# Fitting a small helical binder to an ArsR family regulator

The target, an ArsR family transcriptional regulator from Bacillota, poses a problem of mixed chemistry. Its helices and strands place acidic and basic side chains beside small nonpolar patches, and a binder has to cover that surface without stranding charges away from water.

Target sequence: MRNLNDMTEYIEKAELLKTVAHPVRLCIVQGLMEQGECNVNHMQSCLHIPQSTISQHLAKMRSGGVLKCRREGVEVYYQVANEVICQVVRALFSKSGGA

Starting binder, a 72-residue miniprotein: SISKEEIKKLAEFYKKIYRELYSYLKRVSRIRAIRLKLAYERLQKVIKEDEDEEQIYLDFLAFKQDIIDILN

Folding the sequences together gives this model.
Amino acid sequence: MRNLNDMTEYIEKAELLKTVAHPVRLCIVQGLMEQGECNVNHMQSCLHIPQSTISQHLAKMRSGGVLKCRREGVEVYYQVANEVICQVVRALFSKSGGA
Amino acid sequence: SISKEEIKKLAEFYKKIYRELYSYLKRVSRIRAIRLKLAYERLQKVIKEDEDEEQIYLDFLAFKQDIIDILN
Repeated sequence: MRNLNDMTEYIEKAELLKTVAHPVRLCIVQGLMEQGECNVNHMQSCLHIPQSTISQHLAKMRSGGVLKCRREGVEVYYQVANEVICQVVRALFSKSGGA
Repeated sequence: SISKEEIKKLAEFYKKIYRELYSYLKRVSRIRAIRLKLAYERLQKVIKEDEDEEQIYLDFLAFKQDIIDILN
């Protein structure tokens, strides 16, 4: 067990996990992993959630280190930017080995 | 739409809130103080990357939510 006098690394990892611990955010992350990238209008049409709500989730995940974005004209496109999160999401949604 | 002047005022406001809240949390919860410090560092990073005031405003809304979550 590591020395607990410096908890920063554990807190960083916990905050990363908390960032995706939300049904809408998991759905967005999984969709982005499948499609590569997506803009807000496309997400709204798929999720049937108000654009302002989606934008807030995206901003949270970007500041939390899960997503990155790029601007193309007036559109903002998002993609997953964290390999650990990709591995976690794959694990959460994978079938167990025995069928 | 939000102006550059309004963004400057938001930045000053949240810097003051961060300093006051961090000082308080250091006395009562080391873990919450660290969570707040990390959240503020992430805010500073994404603000530098943003190109327009509406994106920066959304970054401040995300930080506001971080504060609410830390205090719960």

All structures and binding changes here are computed predictions, not measurements. Each round mutates the best binder so far, the parent sequence, and is compared with it.

## Arginine 35 to methionine, leucine 38 to phenylalanine

In the binder's second helix, Arg35 forms a salt bridge with target Glu15 but lies near the like-charged Lys18, while Leu38 rests against target Glu12. What happens with methionine and phenylalanine here?

The pair is predicted to be very damaging, and no reliable bound structure emerges. Lost charge pairing or added bulk could be responsible.

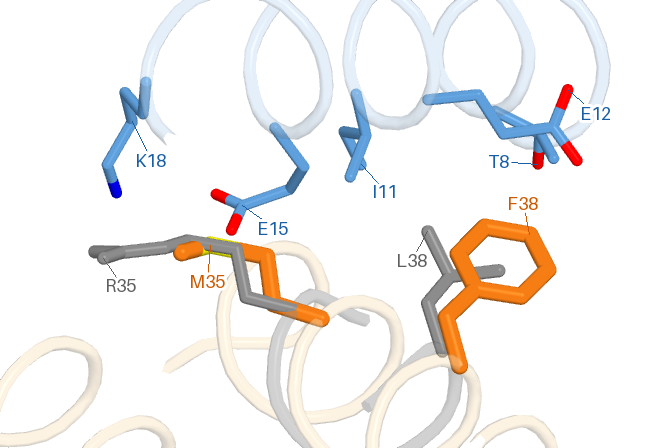
Binder Arg35 to methionine and Leu38 to phenylalanine near target Glu12, Glu15 and Lys18, with old side chains gray, new ones orange and target residues blue. These views use one predicted model apiece and draw its polar contacts as dashes; the text counts only contacts that most of the models share.

## Aspartate 52 to serine, leucine 58 to proline

The binder's loop residue Asp52 pairs with target Arg71, and Leu58, in its third helix, touches target Ser55. How do serine and proline fare?

The predicted loss is large, again without a dependable placement. Serine removes a charge and proline tends to disrupt helices, so either may contribute.

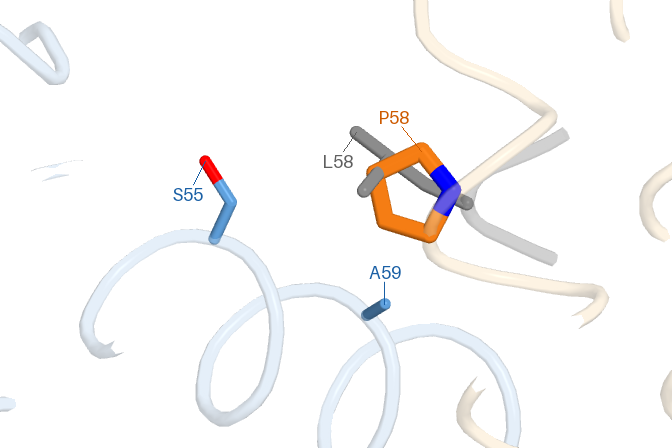
Binder Leu58 to proline, beside target Ser55 and Ala59.

## Glutamine 55 to methionine

Gln55, in the binder's third helix, only grazes target Arg62, Val76 and Tyr78. What does methionine do here?

The modelled interaction gets stronger, and this becomes the parent sequence. Met55 settles against target Val76, suggesting that a flexible nonpolar chain suits this strand surface better than an amide.

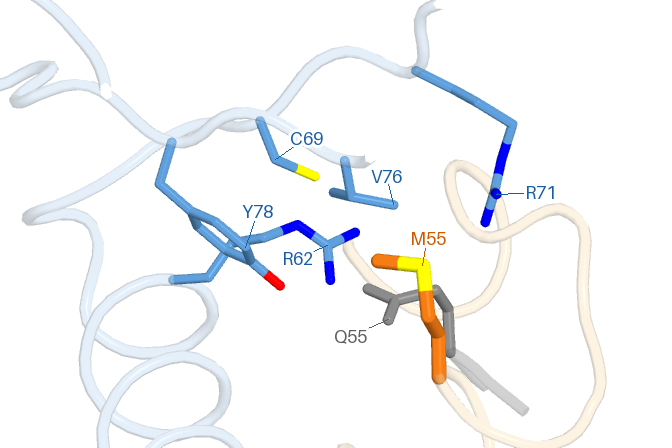
Binder Gln55 to methionine, near target Arg62, Val76 and Tyr78.

## Isoleucine 31 to valine, glutamate 51 to aspartate

Binder Ile31, in the second helix, meets target Ile11, whereas Glu51 in the loop has no consistent partner. Does shortening both matter?

The pair is predicted to be tolerated, but is not kept. Val31 still reaches target Ile11 and Asp51 brushes target Arg71, so the chemistry changes little.

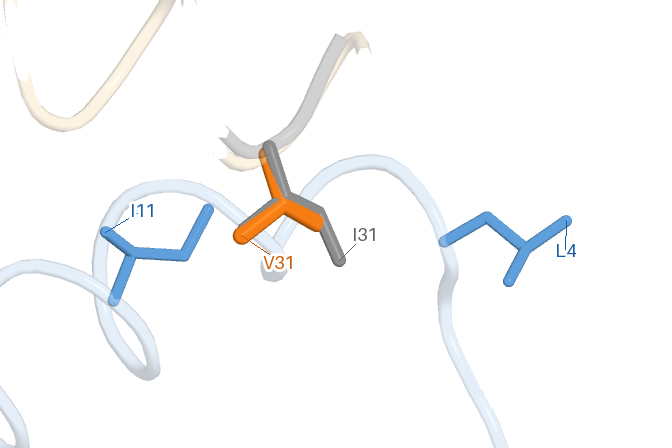
Binder Ile31 to valine, near target Leu4 and Ile11.

## Aspartate 59 to leucine, leucine 61 to alanine

On the binder's third helix, Asp59 bridges to target Arg62 and Leu61 skims target Gln56. What follows from leucine and alanine?

Predicted binding holds level, and the parent sequence stays. Leu59 lies against target Ala59 and Arg62, while Ala61 loses touch. Nonpolar packing may offset the missing salt bridge.

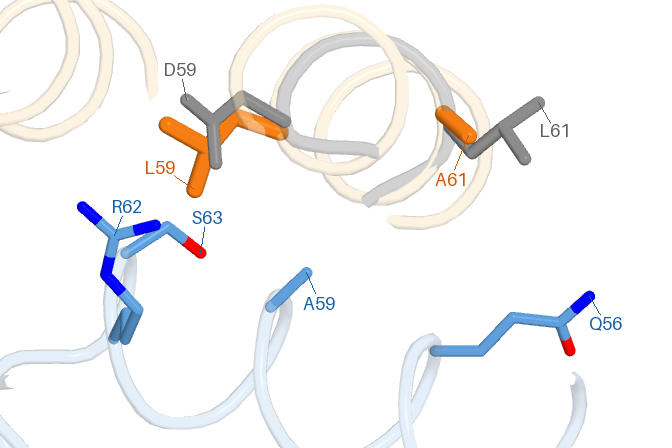
Binder Asp59 to leucine and Leu61 to alanine, near target Gln56, Ala59 and Arg62.

## Valine 46 to alanine

Val46, in the binder's second helix, sits against target Arg62 and Ser63 and makes a backbone hydrogen bond with Arg62. How does alanine compare?

It is predicted to weaken binding sharply. Ala46 hardly reaches target Arg62, and binder Glu49 loses its salt bridge to that residue. In this parent sequence, the smaller side chain seems to loosen the surrounding contacts.

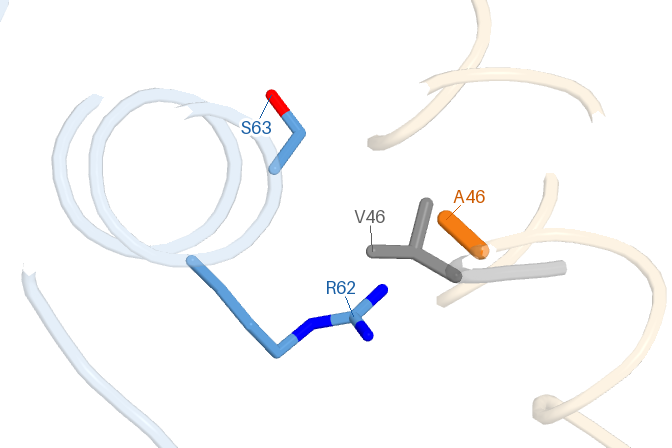
Binder Val46 to alanine, beside target Arg62 and Ser63.

## Lysine 4 to glutamate

Lys4, in the binder's first helix, makes no lasting target contact. Does reversing its charge register?

The mutation is predicted to be tolerated and is not adopted. Glu4 also stays clear of the target, which probably explains the indifference.

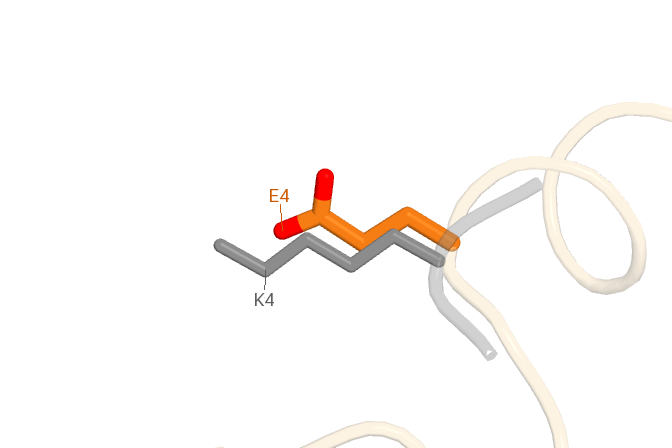
Binder Lys4 to glutamate, with no target residue close enough to draw.

## Isoleucine 34 to leucine, aspartate 66 to serine

Binder Ile34, in the second helix, contacts target Ile11, and Asp66, in the third, pairs with target Lys60. Where do leucine and serine leave things?

The modelled interaction is about as strong, so the parent sequence stands. Leu34 touches target Leu4 as well as Ile11. Ser66 has no partner, but binder Asp69 takes over target Lys60, perhaps compensating.

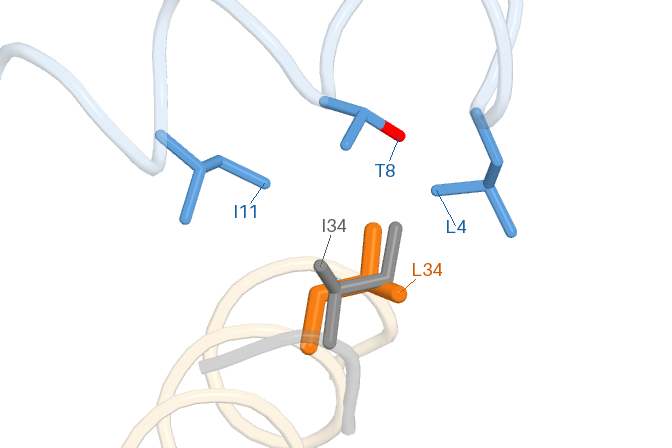
Binder Ile34 to leucine, near target Leu4, Thr8 and Ile11.

## Aspartate 50 to alanine, glutamate 51 to leucine

In the binder's loop, Asp50 forms a salt bridge with target Arg62, while Glu51 remains unengaged. What comes of making both nonpolar?

The result is a predicted gain, and both mutations enter the parent sequence. Ala50 scarcely touches target Arg62, but Leu51 lies across target Cys69, Arg70, Arg71 and Val76. Binder Met55 shifts from Val76 to target Arg62 and Cys69. Covering the strands plausibly outweighs the lost charge pairing.

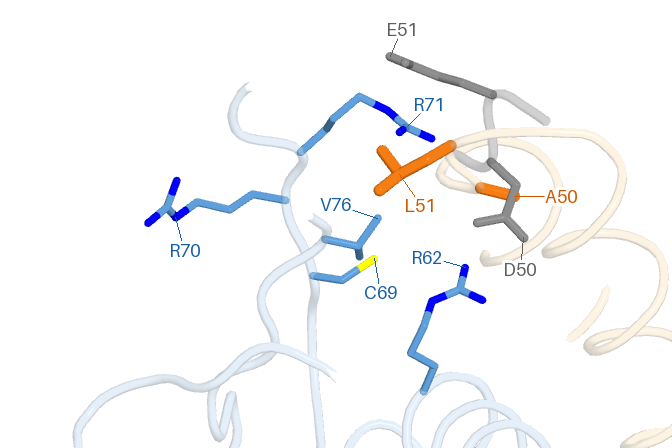
Binder Asp50 to alanine and Glu51 to leucine, near target Arg62, Cys69, Arg70, Arg71 and Val76.

## Arginine 35 to leucine

Binder Arg35 still sits between the attraction of target Glu15 and the repulsion of Lys18. How does a neutral leucine do?

Predicted binding falls steeply. Leu35 contacts target Ile11 and Glu15 but cannot form a salt bridge, which suggests that the charge pairing is worth more than the packing.

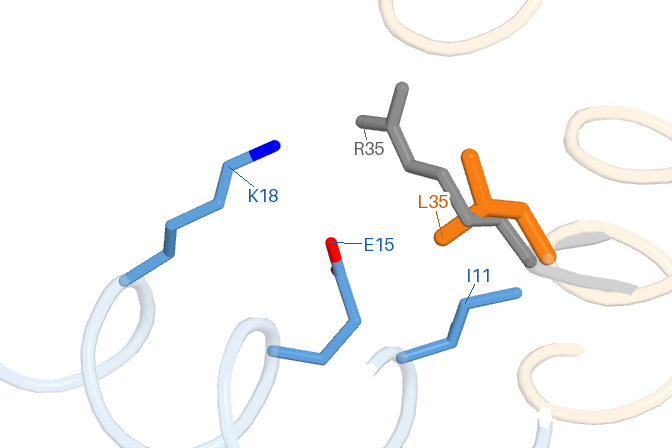
Binder Arg35 to leucine, near target Ile11, Glu15 and Lys18.

## Leucine 58 to serine

Binder Leu58 now makes only glancing contact with target Ser55, Gln56 and Ala59. Does serine make a difference?

The modelled interaction gets weaker. Ser58 retains just a faint touch on target Ala59. Contacts this light explain little, though leucine may also support the binder's helix.

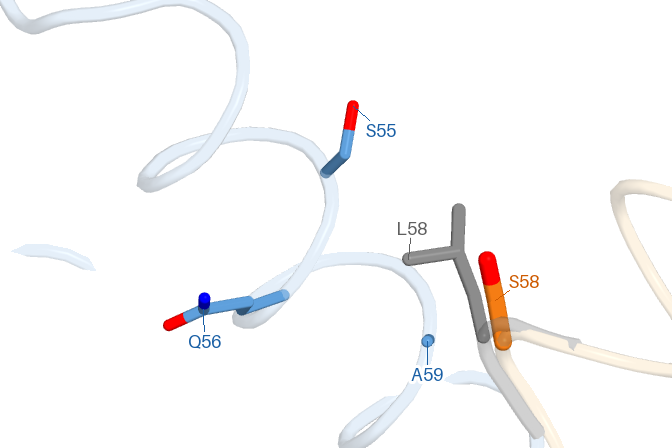
Binder Leu58 to serine, near target Ser55, Gln56 and Ala59.

## Leucine 51 to aspartate, methionine 55 to lysine

Binder Leu51 covers the target's strands, with Met55 alongside on target Arg62 and Cys69. What if both become charged?

A large predicted loss follows, with no trustworthy bound arrangement. Charged groups are probably costly to bury on this patch, although the two mutations cannot be judged separately.

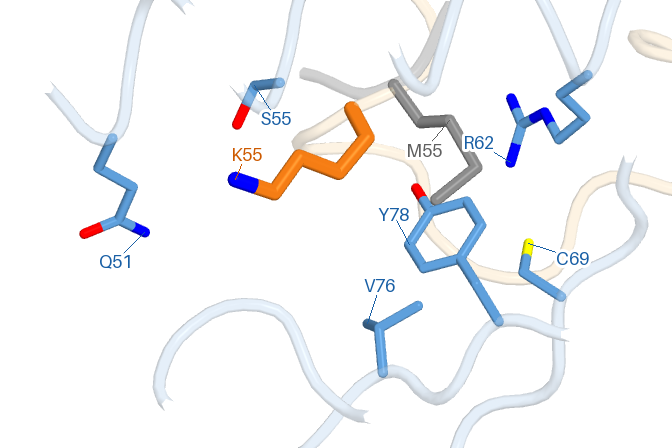
Binder Met55 to lysine, near target Arg62, Cys69, Val76 and Tyr78.

## Aspartate 59 to proline

Binder Asp59 pairs with target Arg62 from within the third helix. What is the effect of proline?

It is predicted to be severely damaging. Pro59 barely meets target Arg62 and Ser63, and binder Val46 loses its backbone hydrogen bond. Since leucine was tolerated here in a double mutation, helix distortion seems a likelier cause than lost charge alone.

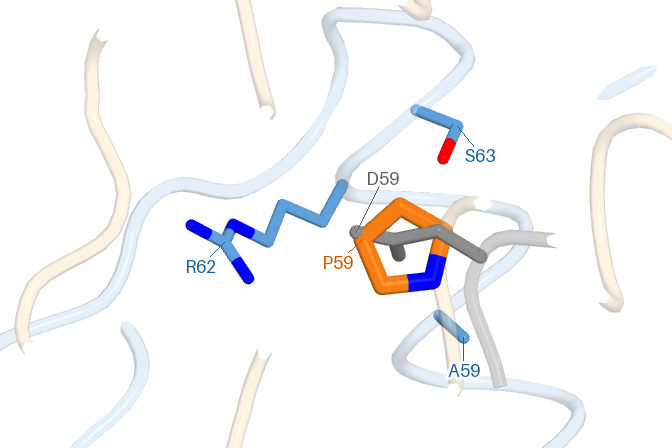
Binder Asp59 to proline, near target Ala59, Arg62 and Ser63.

## Leucine 51 to alanine

Binder Leu51 spans target Cys69, Arg70, Arg71 and Val76. How does a methyl group serve instead?

The mutation is predicted to weaken binding. Ala51 keeps target Arg71 and Val76 and gains a backbone hydrogen bond with Arg71, but gives up Cys69 and Arg70. Leucine's wider coverage appears to matter.

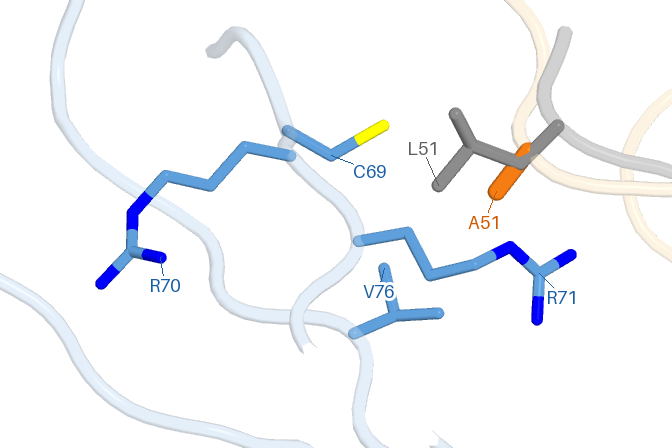
Binder Leu51 to alanine, beside target Cys69, Arg70, Arg71 and Val76.

## Arginine 35 to glutamate, aspartate 52 to tyrosine

Binder Arg35 and Asp52 form salt bridges with target Glu15 and Arg71, respectively. What do glutamate and tyrosine bring?

Together they give a predicted loss. Glu35 touches target Ile11, Tyr52 grazes target Arg71 and Val76, and both bridges disappear, the likely cost. Why this is milder than leucine alone at position 35 is unclear.

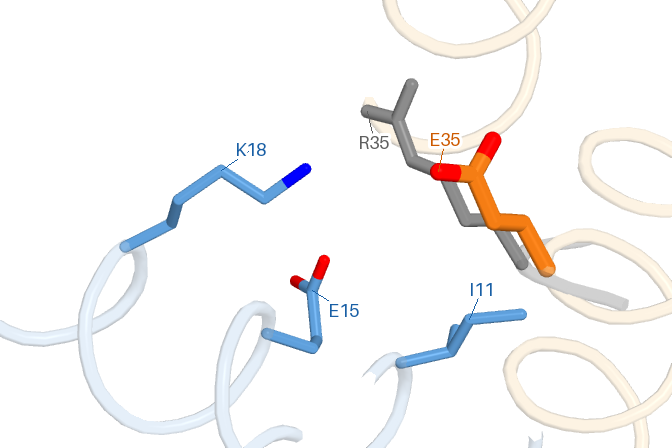
Binder Arg35 to glutamate, near target Ile11, Glu15 and Lys18.

## Arginine 30 to glutamate, leucine 58 to isoleucine

Arg30, in the binder's second helix, brushes target Asn5, and Leu58 lightly meets target Ser55, Gln56 and Ala59. How are glutamate and isoleucine received?

The modelled interaction gets much weaker. Glu30 has no steady contact and Ile58 only skims target Ala59. Such small contact changes do not account for the drop.

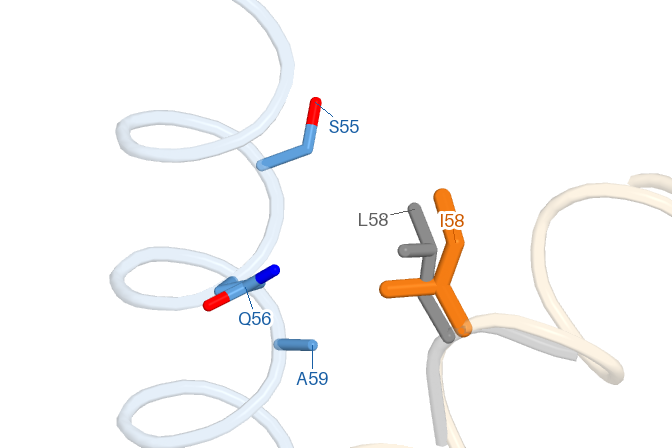
Binder Leu58 to isoleucine, near target Ser55, Gln56 and Ala59.

## Leucine 58 to glutamate, aspartate 59 to tryptophan

Binder Leu58 lies loosely by target Ser55, next to Asp59 and its bridge to target Arg62. What happens with an acid and a large ring?

The pair is predicted to weaken binding greatly. Glu58 finds no partner. Trp59 rests on target Arg62, but binder Val46 loses its hydrogen bond to that residue and Met55 its packing, so the ring may be crowding them.

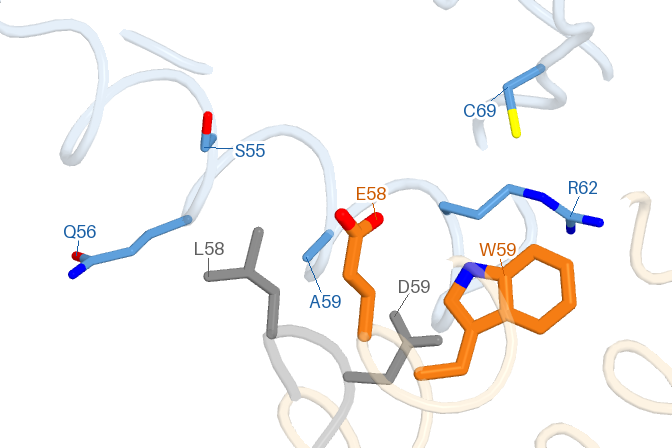
Binder Leu58 to glutamate and Asp59 to tryptophan, near target Ser55, Ala59 and Arg62.

## Valine 46 to alanine, alanine 62 to valine

Binder Val46 contacts target Arg62 and Ser63, while Ala62, in the binder's third helix, touches target Ala59. What if they trade side chains?

The swap is predicted to be advantageous and is kept. Ala46 retains the backbone hydrogen bond with target Arg62, Val62 reaches target Lys60 as well as Ala59, and binder Arg42 gains a salt bridge with target Glu15. Alanine 46 alone gave a large predicted loss, so Val62 may restore missing bulk, but the loop has also changed since then.

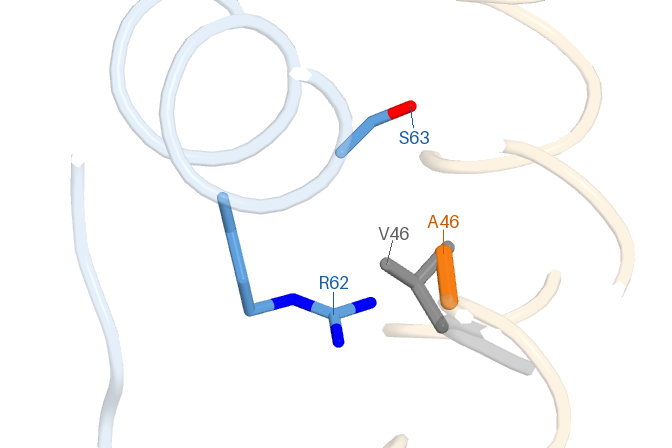
Binder Val46 to alanine, beside target Arg62 and Ser63.

## What the predictions favor

The best design carries Ala46, Ala50, Leu51, Met55 and Val62. Its interface is confidently modelled, and its predicted binding is far stronger than the starting binder's.

Final sequence: SISKEEIKKLAEFYKKIYRELYSYLKRVSRIRAIRLKLAYERLQKAIKEALDEEMIYLDFLVFKQDIIDILN

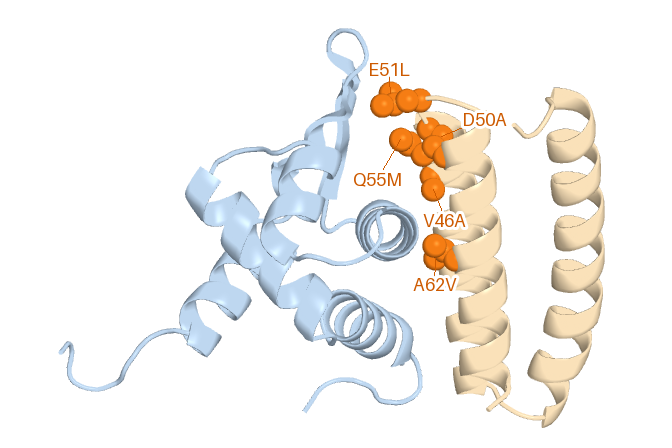
The final complex, with the target pale blue, the binder pale orange and side chains that differ from the start as orange spheres.

Against the target's strands, around Cys69 and Val76, the predictions favor sizeable nonpolar side chains: leucine at binder position 51 and methionine at 55. Binder positions 31 and 34 cover target Ile11 and accept similar aliphatic residues.

Around this packing, they favor arginine at binder position 35, facing target Glu15. Binder Asp52, Asp59 and Asp66 pair with target Arg71, Arg62 and Lys60, though the latter two aspartates could be replaced in double mutations with little predicted change. Leucine remains preferred at binder position 58, and the sizes of 46 and 62 are best considered together.

The predictions argue against proline in the binder's third helix, charging positions 51 and 55 together, shrinking Leu51, removing the positive charge at 35, and trimming Val46 in isolation.